The starting design is a 65-residue helical minibinder set against a CENP-V/GFA domain-containing protein from Sphingomonadales.

Target: MPTTITGGCRCGQLRYRFEQDGPLLNYCCHCIDCQKSTASAFADQVIVSTDALTLTGRNMTFSTERPSGGTTINRHCPDCFSRVCNANTVYPAMTIVRGGTLDDPSGLEPFAHMWSSRKRSWIAIDHGVPTFPESPDPAEFMRLAMARRAG

Starting binder: QEEEEKERREAEEKMEEAFATMLNTKDKSPETREKEVEELLEEFEEKYPDGKAREALDALFEFLQ

Predicted structure:
Amino acid sequence: MPTTITGGCRCGQLRYRFEQDGPLLNYCCHCIDCQKSTASAFADQVIVSTDALTLTGRNMTFSTERPSGGTTINRHCPDCFSRVCNANTVYPAMTIVRGGTLDDPSGLEPFAHMWSSRKRSWIAIDHGVPTFPESPDPAEFMRLAMARRAG
Amino acid sequence: QEEEEKERREAEEKMEEAFATMLNTKDKSPETREKEVEELLEEFEEKYPDGKAREALDALFEFLQ
């Protein structure tokens, strides 16, 4: 049975919910851009079906045209500036939720780490979790996500 | 060139279809999703060898980062 997952911005004004069948599909990215965008050691990113995600409250968007031809759309609370998710026009079926905005983060168990070559030295990655120095092979990344859902 | 852009779009469409299939819990059982995703990935890997596929999918990793 699907589980309803909820979260939102720091101040509570921008909220979301999504239905999840099985474990959360989250990965960690340690690249410098993710460190800067989170102001932290890495980004914990949750892959969610765009059709399953509902937002309530006001949100502010920042769009960036990418060199690759897509547009990245970041959604923030206009009151407290927390970014809760982002989407991309090339991959409309999925939306990436910031794992740190979940109400209950206890299910965040990453199925992979990417850009570990930029990982802060004081972060330990659990033995056995697939880890890639940079971006993973796309097909392998998909298979890891599928294996997480099955488990 | 025009041919390279077309190949990039085709690779992106195939990978988007794989993500859409993986995430479609309303219409498909877990077993059906696994089978269909694996078939899509096998087709992708046959058409786009490792180095070529990675270069064609810059948009995916720009999104995931």
């Amino acid at each position: 049975m699907p589980t309803t997952i909820t979260g939102g911005c720091r101040c509570g004004q921008l909220r979301y919910r999504f239905e999840q069948d099985g474990p959360l599909l989250n990965y960690c990215c340690h690249c410098i851009d993710c460190q800067k965008s989170t102001a932290s050691a890495f980004a914990d990113q949750v892959i969610v079906s765009t059709d399953a995600l509902t937002l309530t409250g006001r949100n502010m968007t920042f769009s960036t045209e990418r060199p690759s031809g897509g547009t990245t759309i970041n959604r923030h609370c206009p009151d407290c500036f927390s970014r809760v998710c982002n989407a991309n026009t090339v991959y409309p079926a999925m939306t990436i939720v910031r794992g740190g905005t979940l109400d209950d983060p206890s299910g965040l168990e990453p199925f992979a780490h990417m850009w570990s070559s930029r990982k802060r030295s004081w972060i330990a990655i659990d033995h056995g979790v697939p880890t890639f120095p940079e971006s993973p092979d796309p097909a392998e990344f998909m298979r890891l996500a599928m294996a997480r859902r099955a488990g | 060139q025009e041919e390279e852009e077309k190949e990039r779009r085709e690779a992106e469409e195939k990978m988007e279809e794989a993500f859409a299939t993986m995430l479609n819990t309303k219409d498909k059982s877990p077993e059906t999703r696994e089978k269909e995703v694996e078939e899509l990935l096998e087709e992708f890997e046959e058409k786009y060898p490792d180095g070529k596929a990675r270069e064609a999918l810059d948009a995916l990793f720009e999104f995931l980062q």

The binder's first helix lays M15, F19, M22 and L23 across a largely hydrophobic surface that includes target Y91, M94 and M142. Its second helix rests on the target helix bearing M142 and R143, while its C-terminal end reaches target Y27, R66 and I96. All structures and binding changes here are computed, and none is measured. Below, residues belong to the binder unless marked as the target's.

## Round 1

Does L41F/L60H make this a weaker binder? Yes, it is predicted to be far weaker. L41, in helix 2, lies against target A139, M142 and R143, and L60, in helix 4, against target Y91. The variant has no reliable pose, so its contacts cannot explain the drop. The starting design remains the current lead.

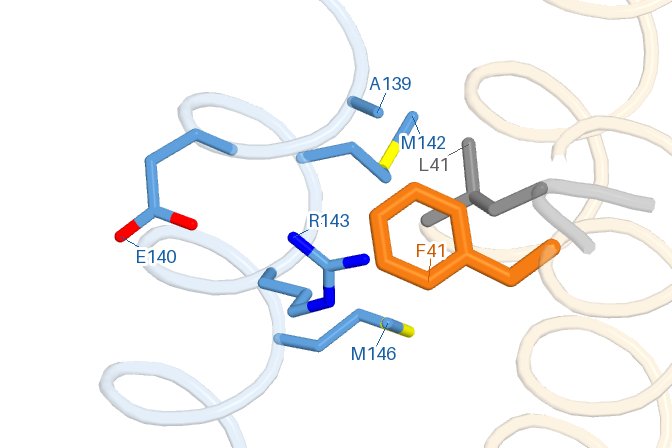
L41F beside target A139, M142 and R143, with the old side chain gray, the new one orange and target residues blue. Throughout, dashed lines are the polar contacts of just the one model drawn; a bond that most other predictions lack is treated as absent in the text.

## Round 2

Is the interaction likely to be reinforced by A59I/L60V? No, it is likely undermined. A59 only grazes target S68, N88, V90 and Y91, whereas isoleucine settles against target S68. The shorter V60 still meets target Y91. Two β-branched residues side by side may suit helix 4 poorly.

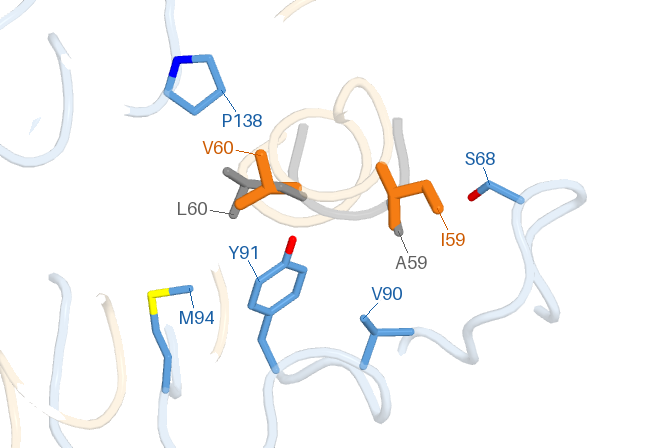
A59I/L60V near target S68, V90 and Y91.

## Round 3

Is A18Q/E34R a help, a hindrance or neither? A major hindrance, by prediction. A18 in helix 1 just brushes target M142, and E34 in helix 2 rests on target M146. Both replacements put longer polar side chains beside methionines, but with no dependable pose the cause stays open.

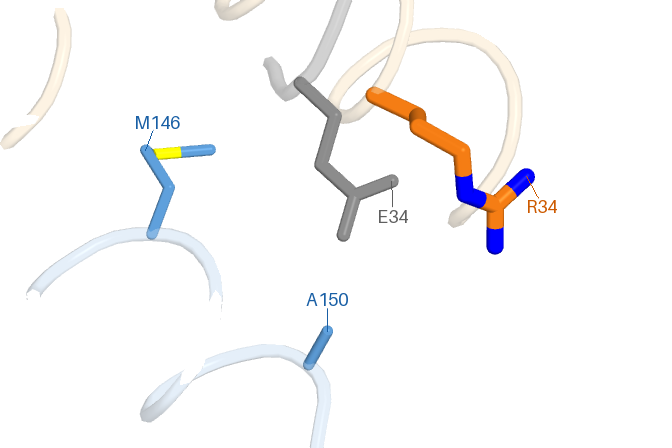
E34R near target M146 and A150, with the variant overlaid on the earlier design's pose.

## Round 4

Compared with the current lead, does A20M/R33N improve binding? No, predicted binding declines. M20 makes fuller contact with target A93 than alanine does. N33, however, gives up the arginine's salt bridge to target D21, a loss that may outweigh removing a positive charge from beside target R149.

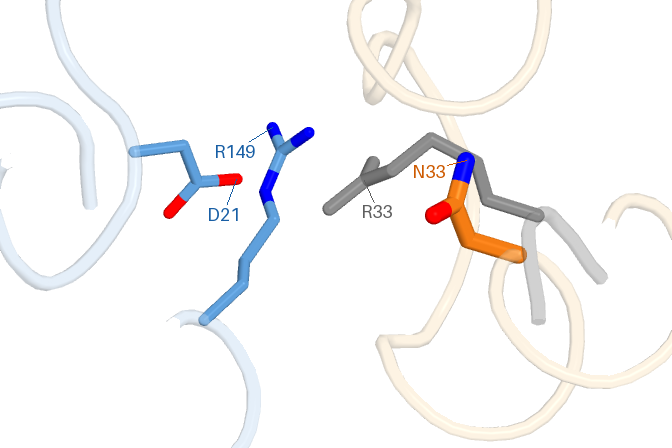
R33N near target D21 and R149.

## Round 5

Is the A59L/L64V variant a stronger binder? No, it is modelled as much weaker. L59 reaches target R66. L64 lies against target Y27 and F141, but valine leaves both rings for target I96, and its backbone hydrogen bond moves from target Y27 to Q45. The shorter side chain plausibly seats the binder's tail less well.

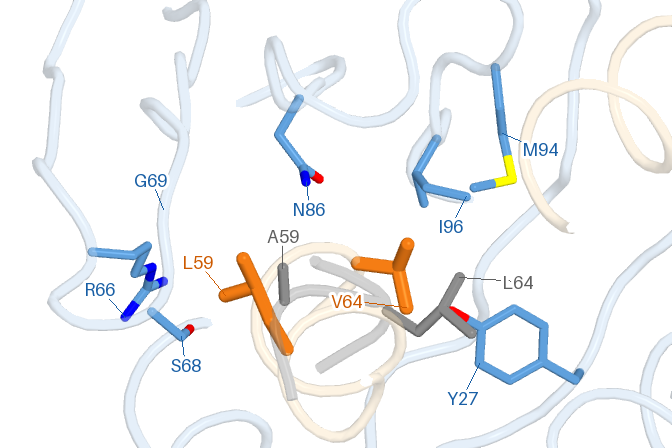
A59L/L64V among target Y27, R66 and I96.

## Round 6

Does L41F/R54Q weaken the binder? Yes, the prediction is weaker binding. F41 keeps target A139 and M142 but loses target R143, so the larger ring buys no new partner. In helix 3, Q54 lacks the arginine's hydrogen bond to the backbone of target S135. Either loss could matter.

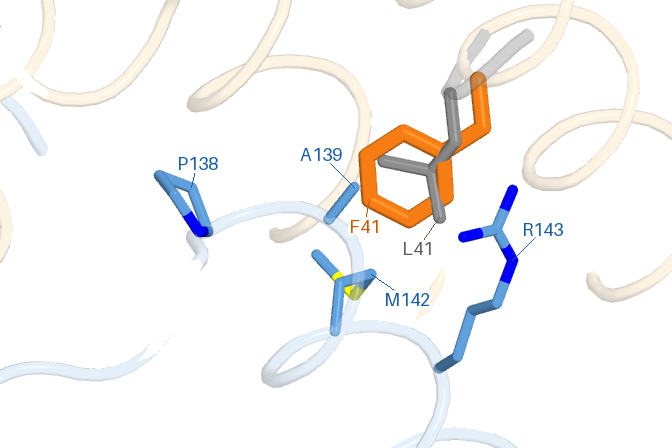
L41F against target A139, M142 and R143.

## Round 7

Should E45K/L60F reinforce the interaction? No, it is expected to undermine it. F60 adds target P138 to its contact with target Y91. But in helix 2, K45 turns a salt bridge with target R143 into a meeting of like charges, and E38 loses its bridge to that arginine too. This probably costs more than escaping the repulsion between E45 and target D137 saves.

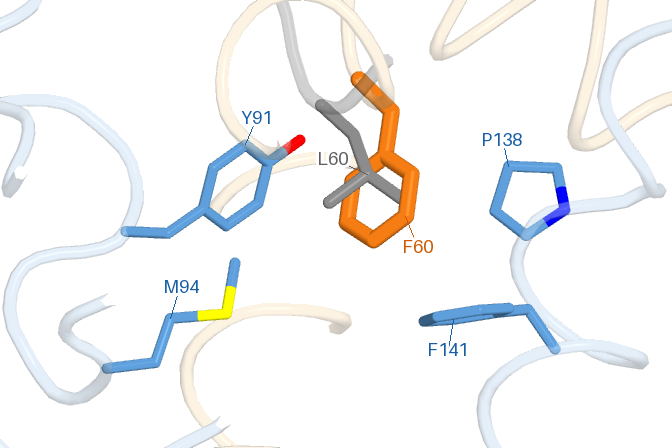
L60F near target Y91 and P138.

## Round 8

What is the verdict on A20L/E45D? A predicted hindrance. L20 rests on target A93, while nearby M15 loses target Y91 and L23 loses target S49. D45 keeps the salt bridge to target R143 but no longer touches target A139. The acid's length may matter as well as its charge.

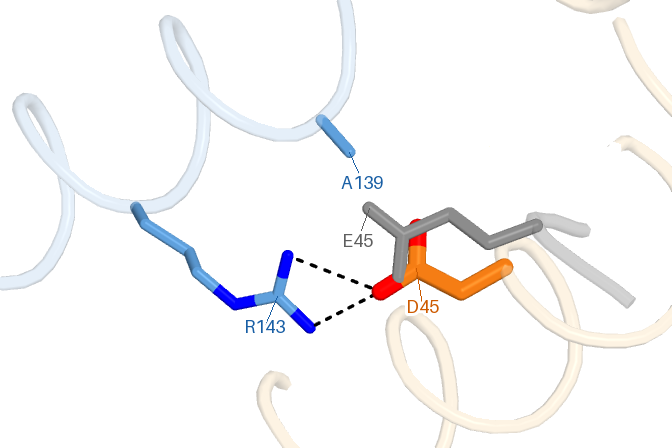
E45D beside target A139 and R143.

## Round 9

Has binding improved over the current lead with R8A/M15K? No, computed binding falls sharply, and no trustworthy pose emerges. Alanine cannot make R8's hydrogen bond to the backbone of target S68. Lysine brings a charge to where M15 sits against target Y91 and P138, which could be costly if it is buried.

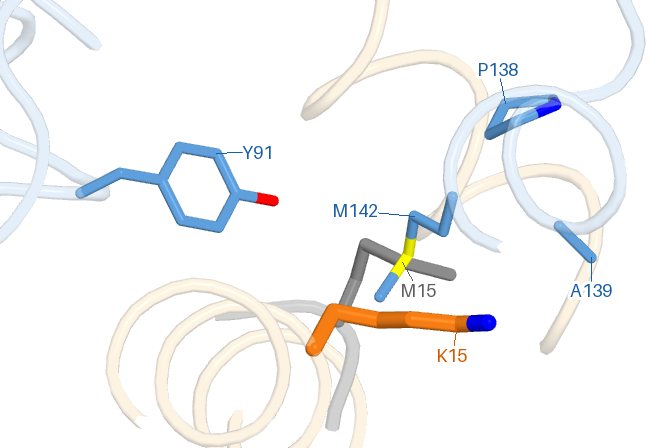
M15K near target Y91, P138 and M142.

## Round 10

Does L23Q/R54Q bind more strongly? No, it is predicted to bind far more weakly. L23, late in helix 1, nestles against target I47, V48, S49 and M94, whereas glutamine only skims the area. Q54 holds no lasting contact. A polar amide seems a poor match for the greasy patch under position 23.

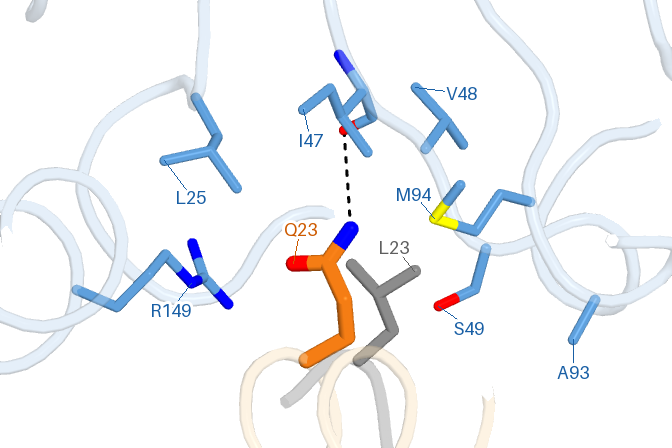
L23Q near target I47, V48, S49 and M94.

## Round 11

Is the binder weaker with E12M/E45D? Yes, weaker in the model. M12 meets target V90 just as glutamate does, finding no extra partner. D45 again keeps target R143 and loses target A139. Both aspartate variants fare worse, hinting that glutamate fits better, though each carries a second mutation.

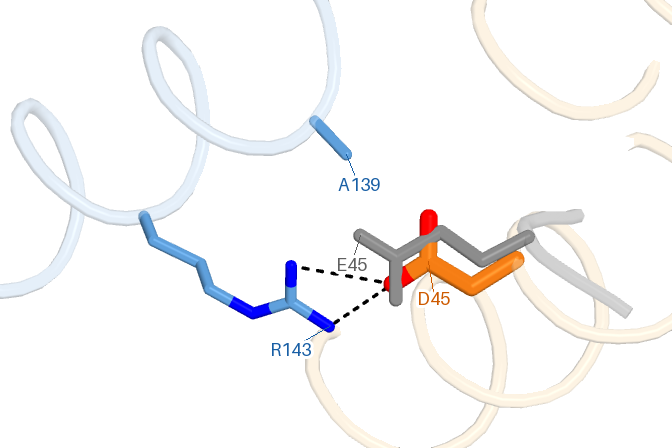
E45D with target A139 and R143.

## Round 12

Is F19W/A59S likely to reinforce the interaction? Yes, it is likely reinforced. W19 keeps the phenylalanine's partners, target M94 and M142, and extends to target I47, F141 and A145. S59 stays small while hydrogen-bonding to target Y91. The broad indole appears to fill a hydrophobic hollow more completely, though either mutation could drive the gain. Both carry forward in the current lead.

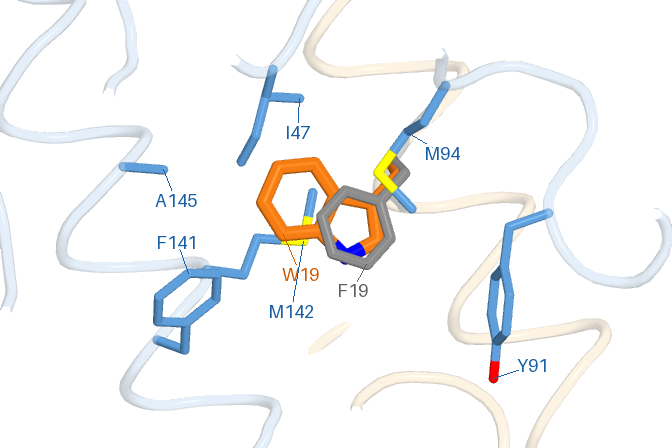
F19W among target I47, M94, F141, M142 and A145.

## Round 13

Does L23E/F63V help or hinder? It is predicted to hinder greatly. E23 forms a salt bridge with target R149 but leaves target I47 and M94. In helix 4, V63 gains a backbone hydrogen bond to target N86 but loses the ring's contacts with target Y91, M94 and I96. The new polar bonds apparently cannot repay so much lost hydrophobic packing.

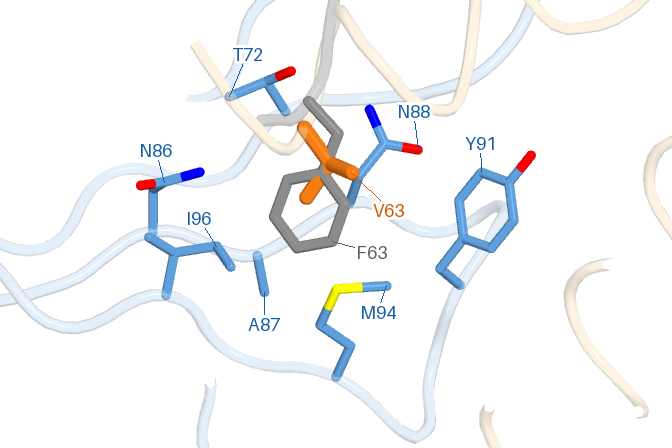
F63V near target N86, Y91, M94 and I96.

## Round 14

Against the current lead, does M15I/L60H improve binding? Yes, predicted binding improves. I15 retains target Y91 and P138 and adds target M142. H60 lies against both target Y91 and P138, although the backbone hydrogen bond from position 60 to that tyrosine goes. F44 also comes onto target P138 and A139, suggesting a snugger fit around the proline.

Since L60H also appears in round 1's much weaker variant, its effect may depend on the accompanying mutations. M15I/L60H joins the current lead.

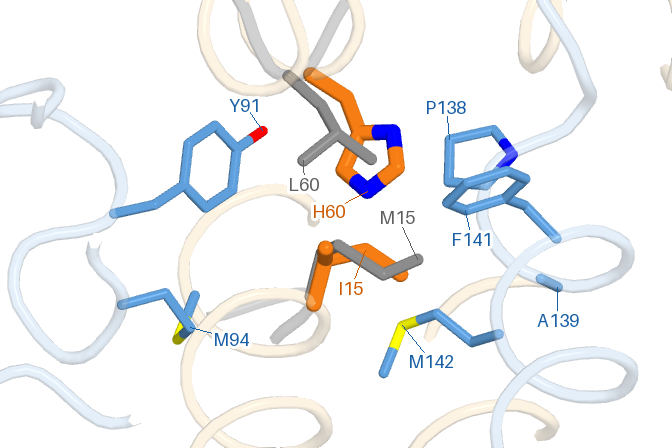
M15I/L60H around target Y91, P138 and M142.

## Round 15

Is D58E/S59W a stronger binder? No, it is computed to be much weaker. Position 58 hardly engages the target with either acid. W59 lies on target S68, abandoning serine's contact with target V90 and its hydrogen bond to target Y91. The indole is probably too large for the serine's niche.

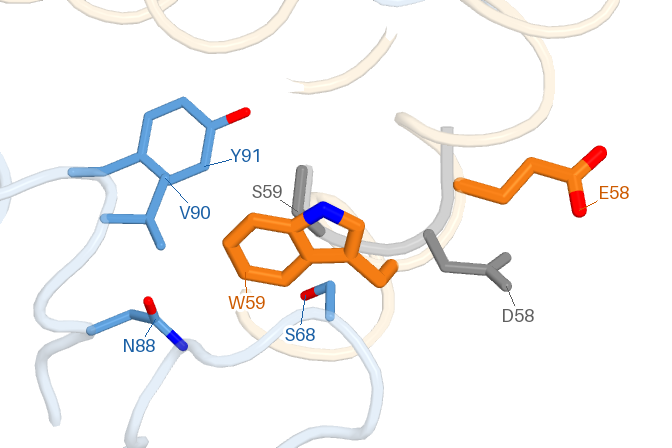
D58E/S59W near target S68, V90 and Y91.

## Round 16

Does E13R/E34I make for a weaker binder? Yes, it is predicted to. Position 13 in helix 1 makes no stable target contact before or after. I34 only brushes target M146, where glutamate rests firmly, so a more hydrophobic residue need not pack better.

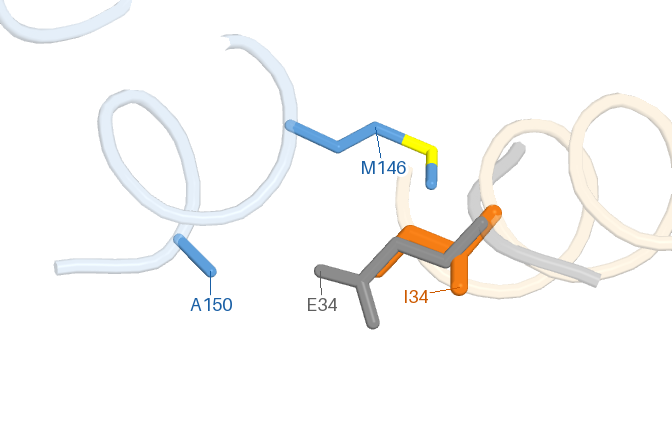
E34I beside target M146 and A150.

## Round 17

Is the interaction reinforced by L23F/E34I? No, it is likely undermined. F23 adds target I47, V48 and A93 to leucine's contacts, but W19 loses target A145 and M22 loses target M142. The ring may displace its neighbours. I34 again sits loosely by target M146, so the decline cannot be pinned on F23.

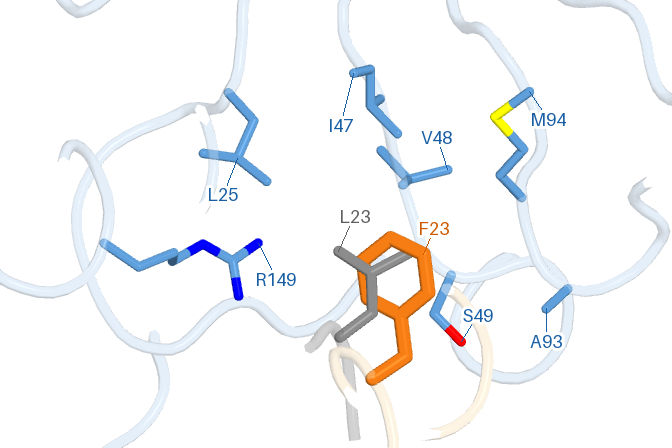
L23F among target I47, V48, S49, A93 and M94.

## Round 18

Is S59I/E62D a help or a hindrance? A large hindrance, according to the model. I59 trades target V90 and Y91 for target S68, losing the serine's hydrogen bond. D62 forms a salt bridge with target R66 but drops glutamate's hydrogen bonds to the side chain and backbone of target S68. Helix 4 seems to need these short-range polar anchors.

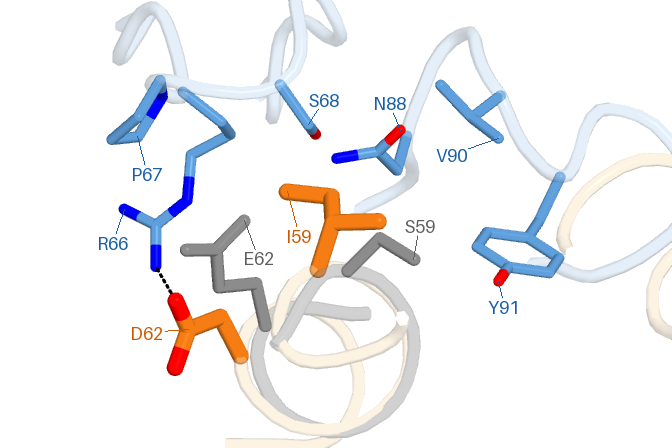
S59I/E62D near target R66, S68, V90 and Y91.

## Round 19

Does R8K/E31K improve on the current lead? No, predicted binding declines. K8 hydrogen-bonds to the backbone of target S68, which R8 only grazes in the current lead, and position 31 in helix 2 has no persistent contact either way. Farther off, F44 loses target P138 and E55 loses target D137. The mutated residues' own contacts do not explain the result.

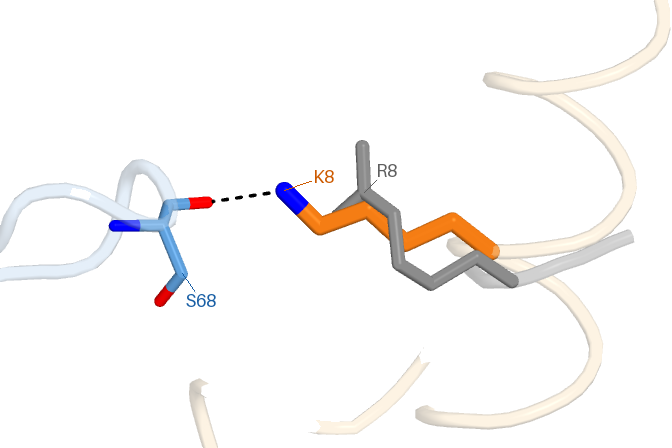
R8K beside target S68.

## The resulting design

Which design comes out best? The one carrying M15I/F19W/A59S/L60H, which has a confidently modelled interface and is predicted to bind better than the start.

Final binder: QEEEEKERREAEEKIEEAWATMLNTKDKSPETREKEVEELLEEFEEKYPDGKAREALDSHFEFLQ

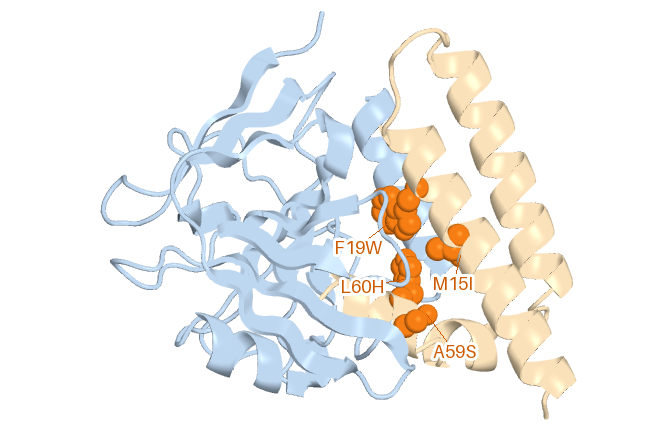
The whole final complex, with the target pale blue, the binder pale orange and side chains that differ from the start as orange spheres.

What does this target want from a binder? The predictions favor a well-fitted hydrophobic core, though the paired mutations make each position's preference an inference. A large aromatic at 19 spans target I47, M94, F141, M142 and A145, flanked by aliphatic I15, M22 and L23. L41 covers target A139 and M142, and H60 meets target Y91 and P138. At the tail, F63 and L64 supply bulk against target I96, Y27 and F141.

Around that core, the predictions favor a small hydrogen-bonding residue at 59 for target Y91, glutamates at 38 and 45 for target R143, and glutamate at 62 for target S68. They also favor keeping E34 on target M146, and R54, which ends up bridging to target D137. They argue against charge at 15, polar residues at 23, bulk at 59, a ring at 41, a shorter or positive side chain at 45, and shrinking 63 or 64.